# A nanobody interface on a ribonuclease P protein

This site on the ribonuclease P protein component from Eggerthellaceae posed a mixed chemical problem: exposed hydrophobic side chains lay among small polar residues and flexible, positively charged lysines and arginines. A binder had to cover the nonpolar surface without leaving the neighbouring polar groups buried and unpaired.

Target sequence: MRNTIKSSTEISSIFTHGKRYNTSGMTLIVLDAQHGPSGRVAFIAGKKNGNAVWRNAAKRRMRALCADFGGSISGLDIVFLAKRRILQLPYQKLQNEGMKIMRSLRKEEAQRNEQEA

Starting nanobody: DVQLVESGGGLVQAGGSLRLSCAASGFTVRDSLMYWGRQAPGKGREWVSGILARSGRTAYASSVKGRFTISRDNAKNTLYLQMNNLKPEDTALYYCVKIVISGDSDDGVYDYEEYWGQGTQVTVSS

Here is the predicted structure of the unmutated complex.
């Protein structure tokens, strides 16, 4: 079960202030959590990239990838933003690229928490 | 009817400056989530700088921070990008974007819609 970002206002803030990490099929936009110590996620698809069927499939794929990455990261809000090609790329490629980013973020957060402890 | 018209691009030598403008109609710039993006030849699109609706808080990609400044003039309904100390790697088609994010969501899934201008070319020679 994922802790999710429930407000479009919060999504807008992450779009503006978050650090972007690009992959071949999606962008991860990362901002320090402003809602508390728990990490949260959201999955977003653009209307310009496809119809409702495509958008739902893209979000479902990103939800599956997020689960493979171990879910949210304590202390971070992460927006998963689908690129047009997300459904055309091999799942394993998306998995490998996203995992590298998520592992780096977990390492950074673990180090931050040690310094604050 | 949302329209975005970019201008102010051109050819400039490395170290130079340009100011891009995005004239908006059909919506109020102050009330909108907007950003500048760019696309270099043969590359994907890159988010460059954004500005929040209402508050006007700004953010920048690390590659341009300290050199570029996003701003808006609410009276003219226009978004700007001041680009200083330009480098050859800044060569790209620059475009402004309006973003609309659909609703609130208990399950954390959203749609978004982007409205794009045609862009203005910036070419930085060495």
């Amino acid at each position: 079960m994922r802790n999710t970002i429930k407000s479009s206002t919060e999504i807008s803030s992450i779009f503006t202030h978050g650090k972007r990490y690009n992959t071949s099929g999606m962008t991860l936009i990362v901002l320090d959590a402003q809602h508390g110590p728990s990490g949260r996620v959201a999955f977003i698809a653009g209307k310009k990239n496809g119809n409702a069927v495509w958008r739902n499939a893209a979000k479902r794929r990103m939800r599956a990838l997020c689960a493979d990455f171990g879910g949210s990261i304590s202390g971070l809000d992460i927006v998963f933003l689908a690129k047009r090609r997300i459904l055309q790329l091999p799942y394993q490629k998306l998995q490998n690229e996203g995992m590298k980013i998520m592992r780096s973020l977990r390492k950074e957060e673990a180090q931050r928490n040690e310094q604050e402890a | 009817d949302v329209q975005l018209v970019e201008s102010g691009g051109g050819l400039v030598q490395a170290g130079g400056s340009l100011r891009l403008s995005c004239a908006a109609s059909g919506f109020t710039v102050r009330d909108s989530l907007m950003y500048w993006g760019r696309q270099a030849p043969g590359k994907g699109r890159e988010w460059v700088s954004g500005i929040l609706a209402r508050s006007g808080r700004t953010a920048y990609a690390s590659s341009v921070k300290g050199r570029f400044t996003i701003s808006r003039d609410n009276a003219k309904n226009t978004l700007y990008l001041q680009m200083n100390n330009l480098k050859p790697e800044d060569t790209a088609l620059y475009y402004c974007v309006k973003i609309v994010i659909s609703g609130d969501s208990d399950d954390g899934v959203y749609d978004y819609e982007e409205y794009w201008g045609q862009g203005t070319q910036v070419t930085v020679s060495s």

All structures and changes in binding came from computer predictions, with no laboratory measurement. Residues are numbered sequentially along each chain, not by an antibody scheme. Each variant was compared with its parent, the best design up to that point.

In the starting model, the binder's CDR1, CDR2 and framework W47 met the target helix bearing S12, T16 and H17. CDR3 covered target I11 and F15, paired with the backbone around target I44, and reached target K47, R55 and K59.

## The centre of CDR3 and CDR1

With V109→D in CDR3, the nanobody was predicted to bind better. Valine had rested against target F43 and K59, whereas aspartate stayed against K59 and formed a salt bridge with target R63. A negative charge probably suited these basic surroundings more than a nonpolar group did. This variant became the parent.

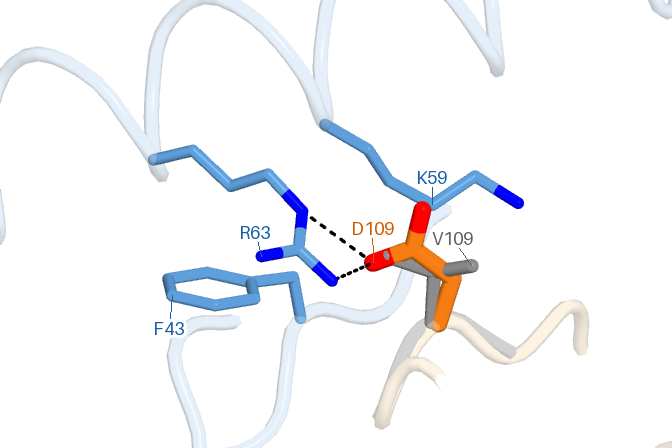
V109→D beside target F43, K59 and R63, with the old side chain in gray, the new one in orange and target residues in blue. Dashes in these pictures mark polar contacts in a single prediction; the text follows the consensus of the predictions, so the two can differ.

Combining L33→I in CDR1 with Y110→D in CDR3 gave much lower predicted affinity. L33 had touched target S12, while Y110 had lain against residues including target I11 and I44 and hydrogen-bonded to the backbone of target I5, K6 and S7. The variant could not be placed reliably. Loss of the aromatic ring was a plausible cause, but the two changes were not separated.

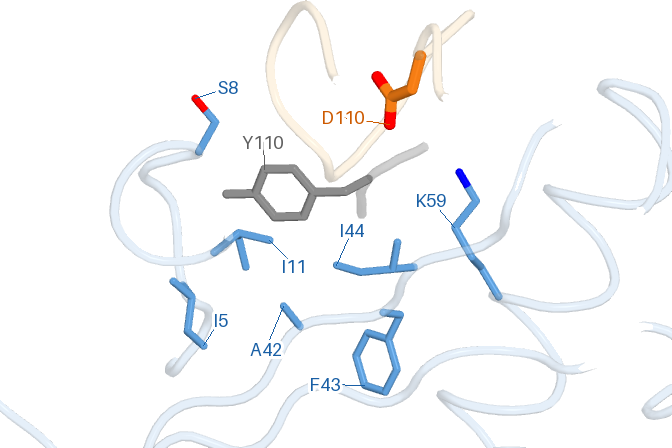
Y110→D near target I5, S8, I11 and I44, with the variant superimposed on the parent's pose.

The CDR3 variant G108→N was predicted to bind far worse. Glycine had made a main-chain hydrogen bond with target F43, and no dependable binding geometry emerged after its replacement. The added side chain may have been hard to accommodate in that arrangement of the loop.

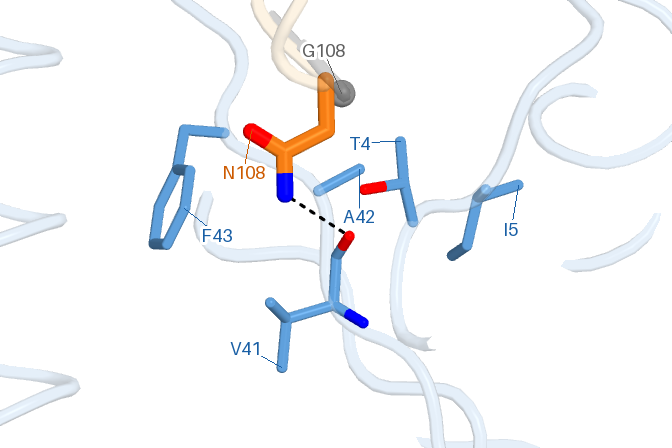
G108→N with target T4, I5, V41, A42 and F43.

When L33→D accompanied G108→N, predicted affinity was higher, and both changes were carried forward. In place of leucine's contact with target S12, D33 hydrogen-bonded to that serine and touched target T16. The binder shifted: N108 only grazed the target, without the bond to F43, while binder W47 and G50 gained hydrogen bonds to the target's T16 backbone and H17, respectively. Aspartate thus appeared to support a pose that tolerated N108, although L33→D was never tested alone.

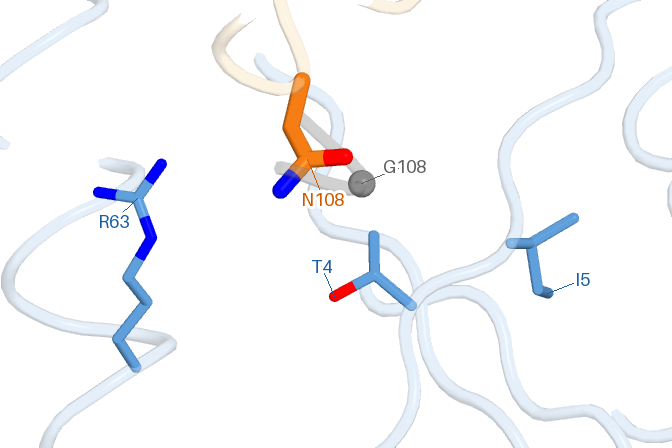
G108→N, in the variant also carrying L33→D, near target T4, I5 and R63.

## Contacts around target K47 and H17

Predicted affinity was lower after D111→N in CDR3. Aspartate had lain against target K47 and hydrogen-bonded to its backbone. Asparagine kept the contact but not the bond, and binder Y112 lost touch with target K48. A neutral amide was presumably a poorer partner for this basic segment.

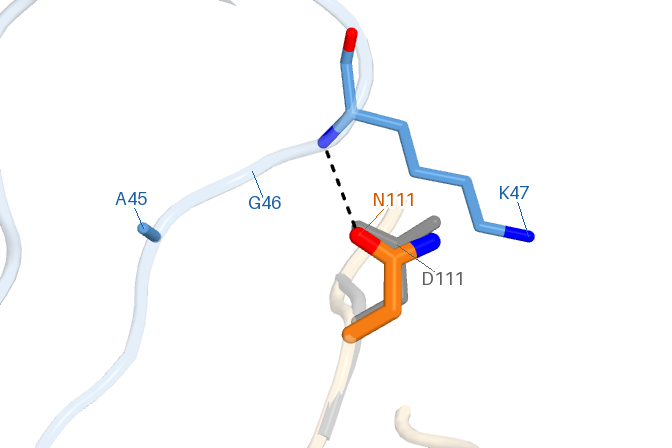
D111→N beside target A45, G46 and K47.

L52→F in CDR2 was predicted to bind worse. Leucine had fitted against target S13, T16 and H17, and phenylalanine exchanged the T16 contact for target Q34. Target H17 also lost its contact with binder W47 and its hydrogen bonds to the backbone of binder G50 and R57, suggesting that the larger ring disturbed the surrounding fit.

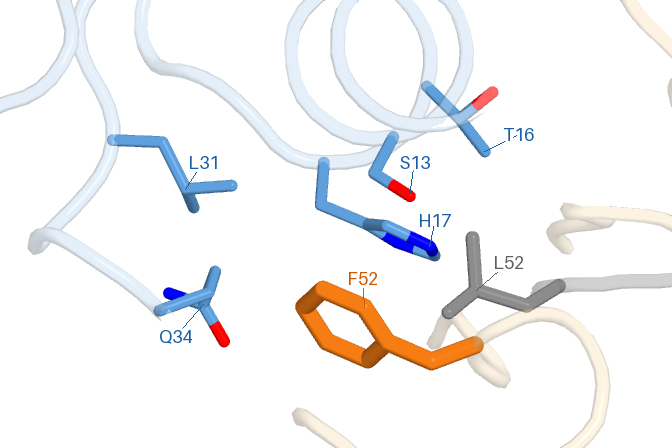
L52→F among target S13, T16, H17, L31 and Q34.

The change D111→L lowered predicted affinity. Leucine still touched target K47, but its hydrocarbon side chain could not accept a hydrogen bond from the backbone, which may explain the result. Next door, binder Y112 lost its contacts with target G46 and K48.

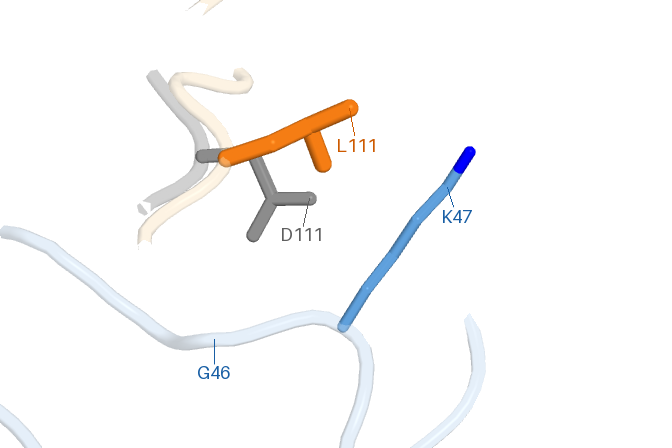
D111→L next to target G46 and K47.

A variant with R57→S in CDR2 and D111→P in CDR3 was predicted to bind much worse. Serine preserved the main-chain bond from position 57 to target H17, although the one from binder G50 disappeared. Proline remained against target K47 without hydrogen-bonding to it. The other results at position 111 made proline the likelier cause, but a contribution from serine could not be excluded.

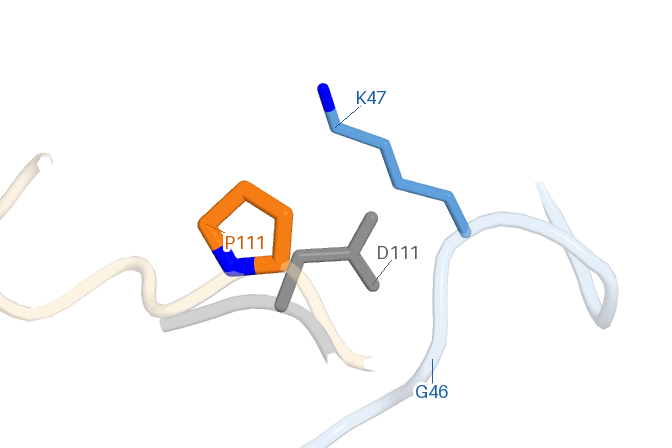
D111→P with target G46 and K47.

## CDR3 between the target's N-terminal region and basic patch

Y110→N yielded a design predicted to bind worse. Tyrosine had spanned target S7, S8, I11 and I44 and hydrogen-bonded to the backbone of target K6 and S7. Asparagine retained only the I11 contact, apparently being too short to cover the hydrophobic surface and reach the backbone beyond it.

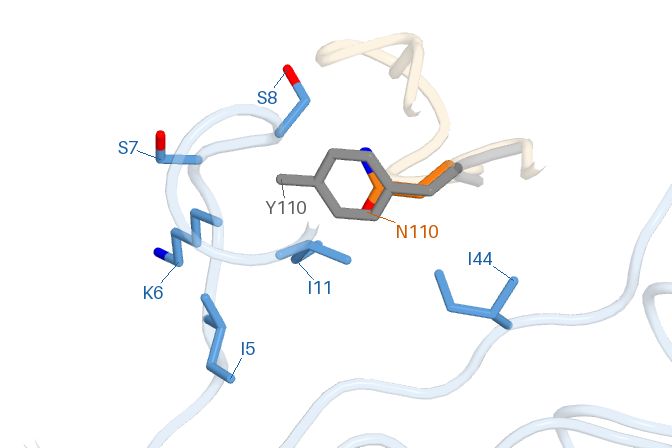
Y110→N near target K6, S7, S8, I11 and I44.

For D111→W, predicted affinity was far lower. Tryptophan touched target K47 but lacked aspartate's bond to its backbone, and binder G50 lost its bond to target H17. A large aromatic surface seemed to be no substitute for a small, well-placed acceptor.

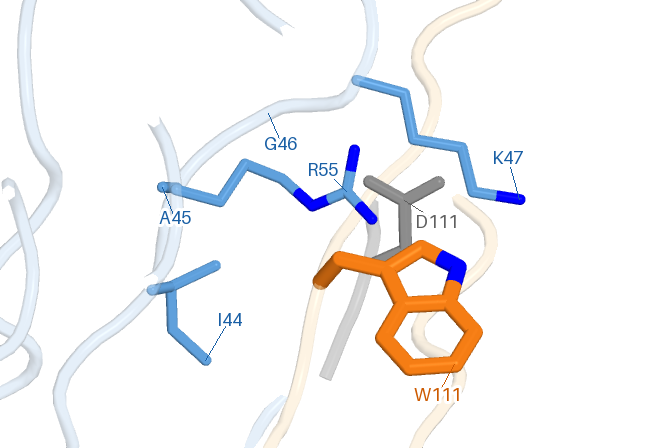
D111→W beside target I44, A45, G46, K47 and R55.

The nanobody carrying S105→W in CDR3 was predicted to bind much worse. Serine had touched target K6, whereas tryptophan lay against target T4, and binder Y112 parted from target K48. The extra bulk may have displaced the loop, but these modest differences did not explain the size of the drop.

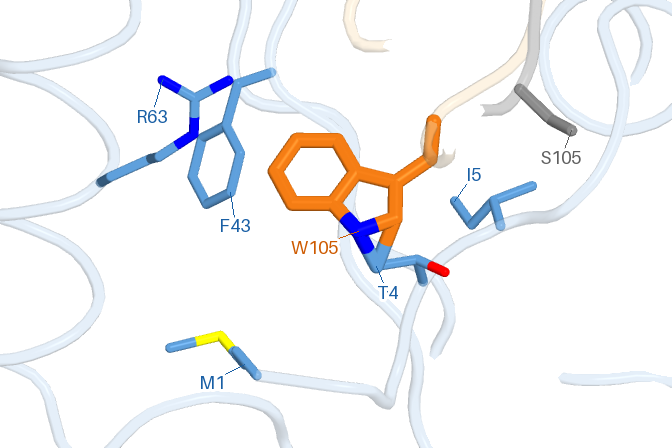
S105→W near target M1, T4, I5, F43 and R63, with the parent superimposed on the new pose.

D109→G sharply lowered predicted affinity. The salt bridge that aspartate made with target K59 in this parent vanished, and glycine scarcely reached the target. The binder moved, so that its N108 gained hydrogen bonds to the backbone of target V41 and F43 while its D33 and W47 lost interactions at target T16 and H17. The charge at position 109 may therefore have helped to orient the whole nanobody.

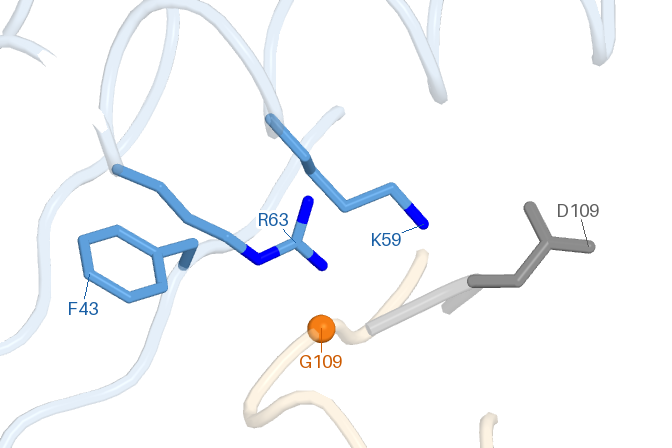
D109→G near target F43, K59 and R63, with the parent overlaid on the new pose.

## The surface around target F15 and R20

After I99→V in CDR3, the design was predicted to bind better, and it became the parent. Valine, shorter by one carbon, kept isoleucine's contact with target F15, and binder E114 gained a salt bridge with target R20. The benefit was possibly indirect, with the smaller residue letting the loop settle into that pairing.

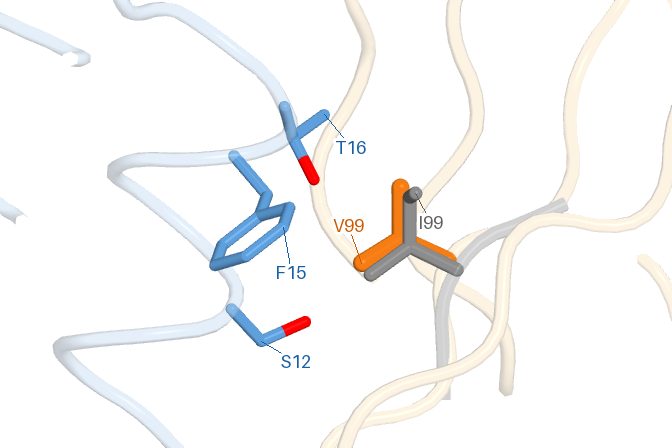
I99→V beside target S12, F15 and T16.

Predicted affinity was higher with Y112→P in CDR3, and this change was also kept. Tyrosine had contacted target F15, I44, G46, K48 and L81. Proline retained just F15 and I44, while binder E114 now also leaned on F15. The rigid ring may have held the loop in a suitable shape. The K48 contact, lost in several earlier variants, was evidently dispensable here.

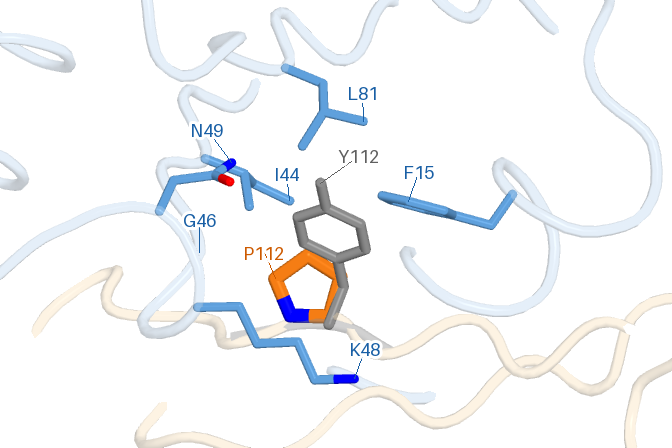
Y112→P among target F15, I44, G46, K48 and L81.

Together, Y35→D in CDR1 and Y110→S in CDR3 produced a variant predicted to bind far worse. Y35 had lain against target T16 and R20 and hydrogen-bonded to R20, while Y110 had covered target I11 and I44 and bonded to the S7 backbone. No reliable pose was obtained. Both changes removed aromatic surface, and their effects could not be told apart.

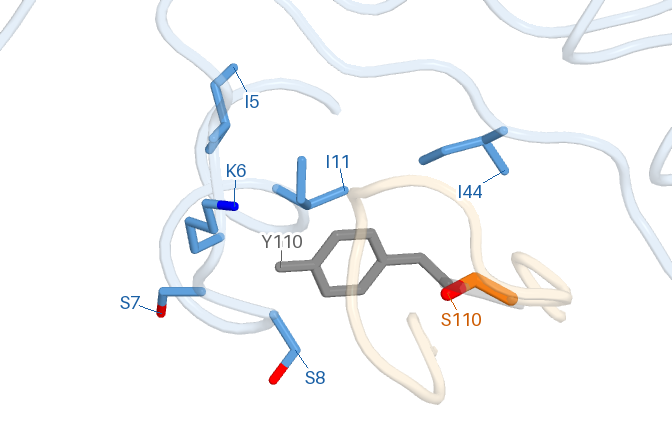
Y110→S with target I5, K6, S7, S8, I11 and I44.

I101→F in CDR3 left predicted affinity much lower. Isoleucine had nestled against target S8, I11, S12 and F15, and phenylalanine traded S8 for target I44. Binder Y110 lost its bond to the target S7 backbone, and binder V99 and E114 lost contact with target S12 and F15, respectively. The ring probably crowded its neighbours.

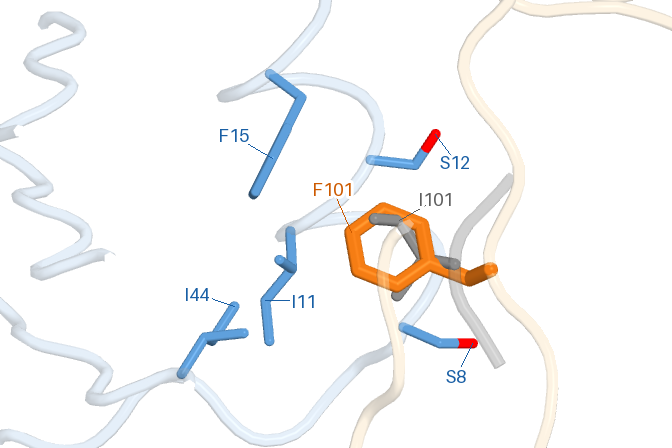
I101→F against target S8, I11, S12, F15 and I44.

The V99→A variant was predicted to bind worse. Valine had rested on target S12 and F15, which alanine hardly reached, and binder Y35 no longer lay against target R20. Taken with the isoleucine result, this suggested a preferred size near that of valine.

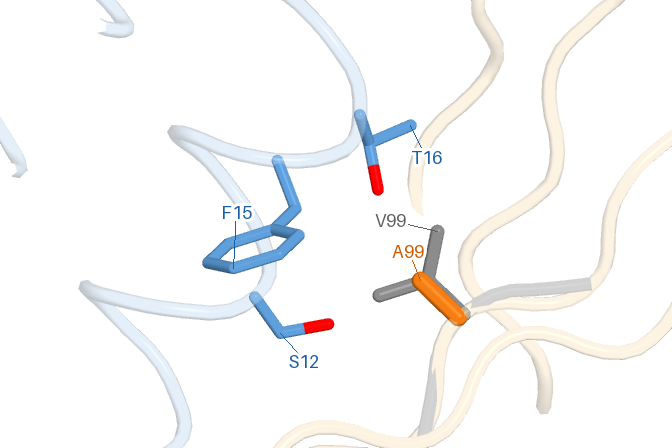
V99→A near target S12, F15 and T16.

Pairing Y35→E in CDR1 with G50→A in CDR2 gave far lower predicted affinity. In the parent, Y35 had engaged target T16 and R20, and the G50 backbone had bonded to target H17. The variant's placement was too uncertain to interpret, so the cause could have been the missing ring, the added methyl group or both.

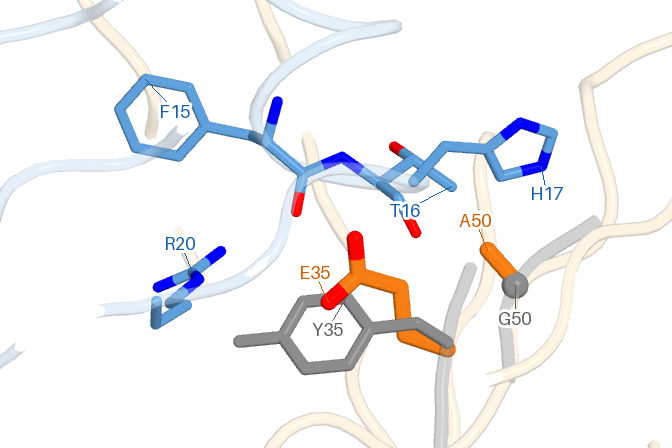
Y35→E and G50→A near target F15, T16, H17 and R20, with the variant overlaid on the parent's pose.

## The interface as a whole

The best design carried L33→D, I99→V, G108→N, V109→D and Y112→P. It was predicted to bind far better than the starting nanobody, and its interface was modelled with confidence.

Final sequence: DVQLVESGGGLVQAGGSLRLSCAASGFTVRDSDMYWGRQAPGKGREWVSGILARSGRTAYASSVKGRFTISRDNAKNTLYLQMNNLKPEDTALYYCVKVVISGDSDDNDYDPEEYWGQGTQVTVSS

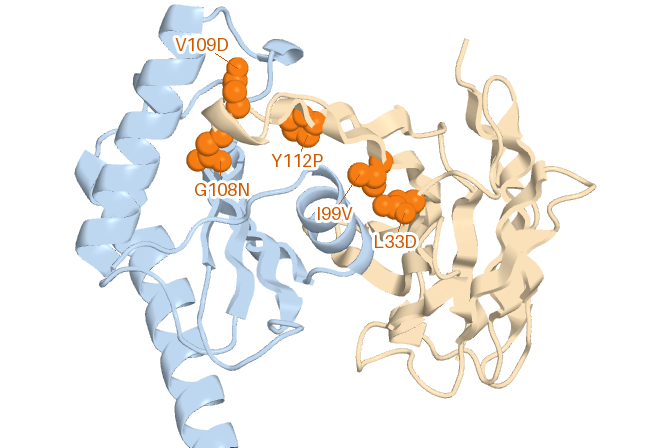
The final complex, with the target in pale blue, the binder in pale orange and side chains that differ from the start as orange spheres.

The predictions favored closely sized side chains over the target's hydrophobic I11, F15 and I44: valine at binder position 99, isoleucine at 101, proline at 112, and a tyrosine at 110 that also reached the target backbone. Around this core they favored acidic binder residues, with D109 facing target R55 and K59, D111 bonding to the target K47 backbone, and E114, which was never varied, pairing with target R20. Along target S12 to H17, the preferred pose used binder D33, introduced together with N108, alongside Y35, W47, G50 and L52.

The predictions disfavored aromatic bulk at binder positions 52, 101 and 105, loss of the acid at 109 or 111, alanine at 99, a short polar residue at 110, and N108 without D33. Replacing Y35 or G50 also appeared unfavorable, although that evidence came only from paired changes.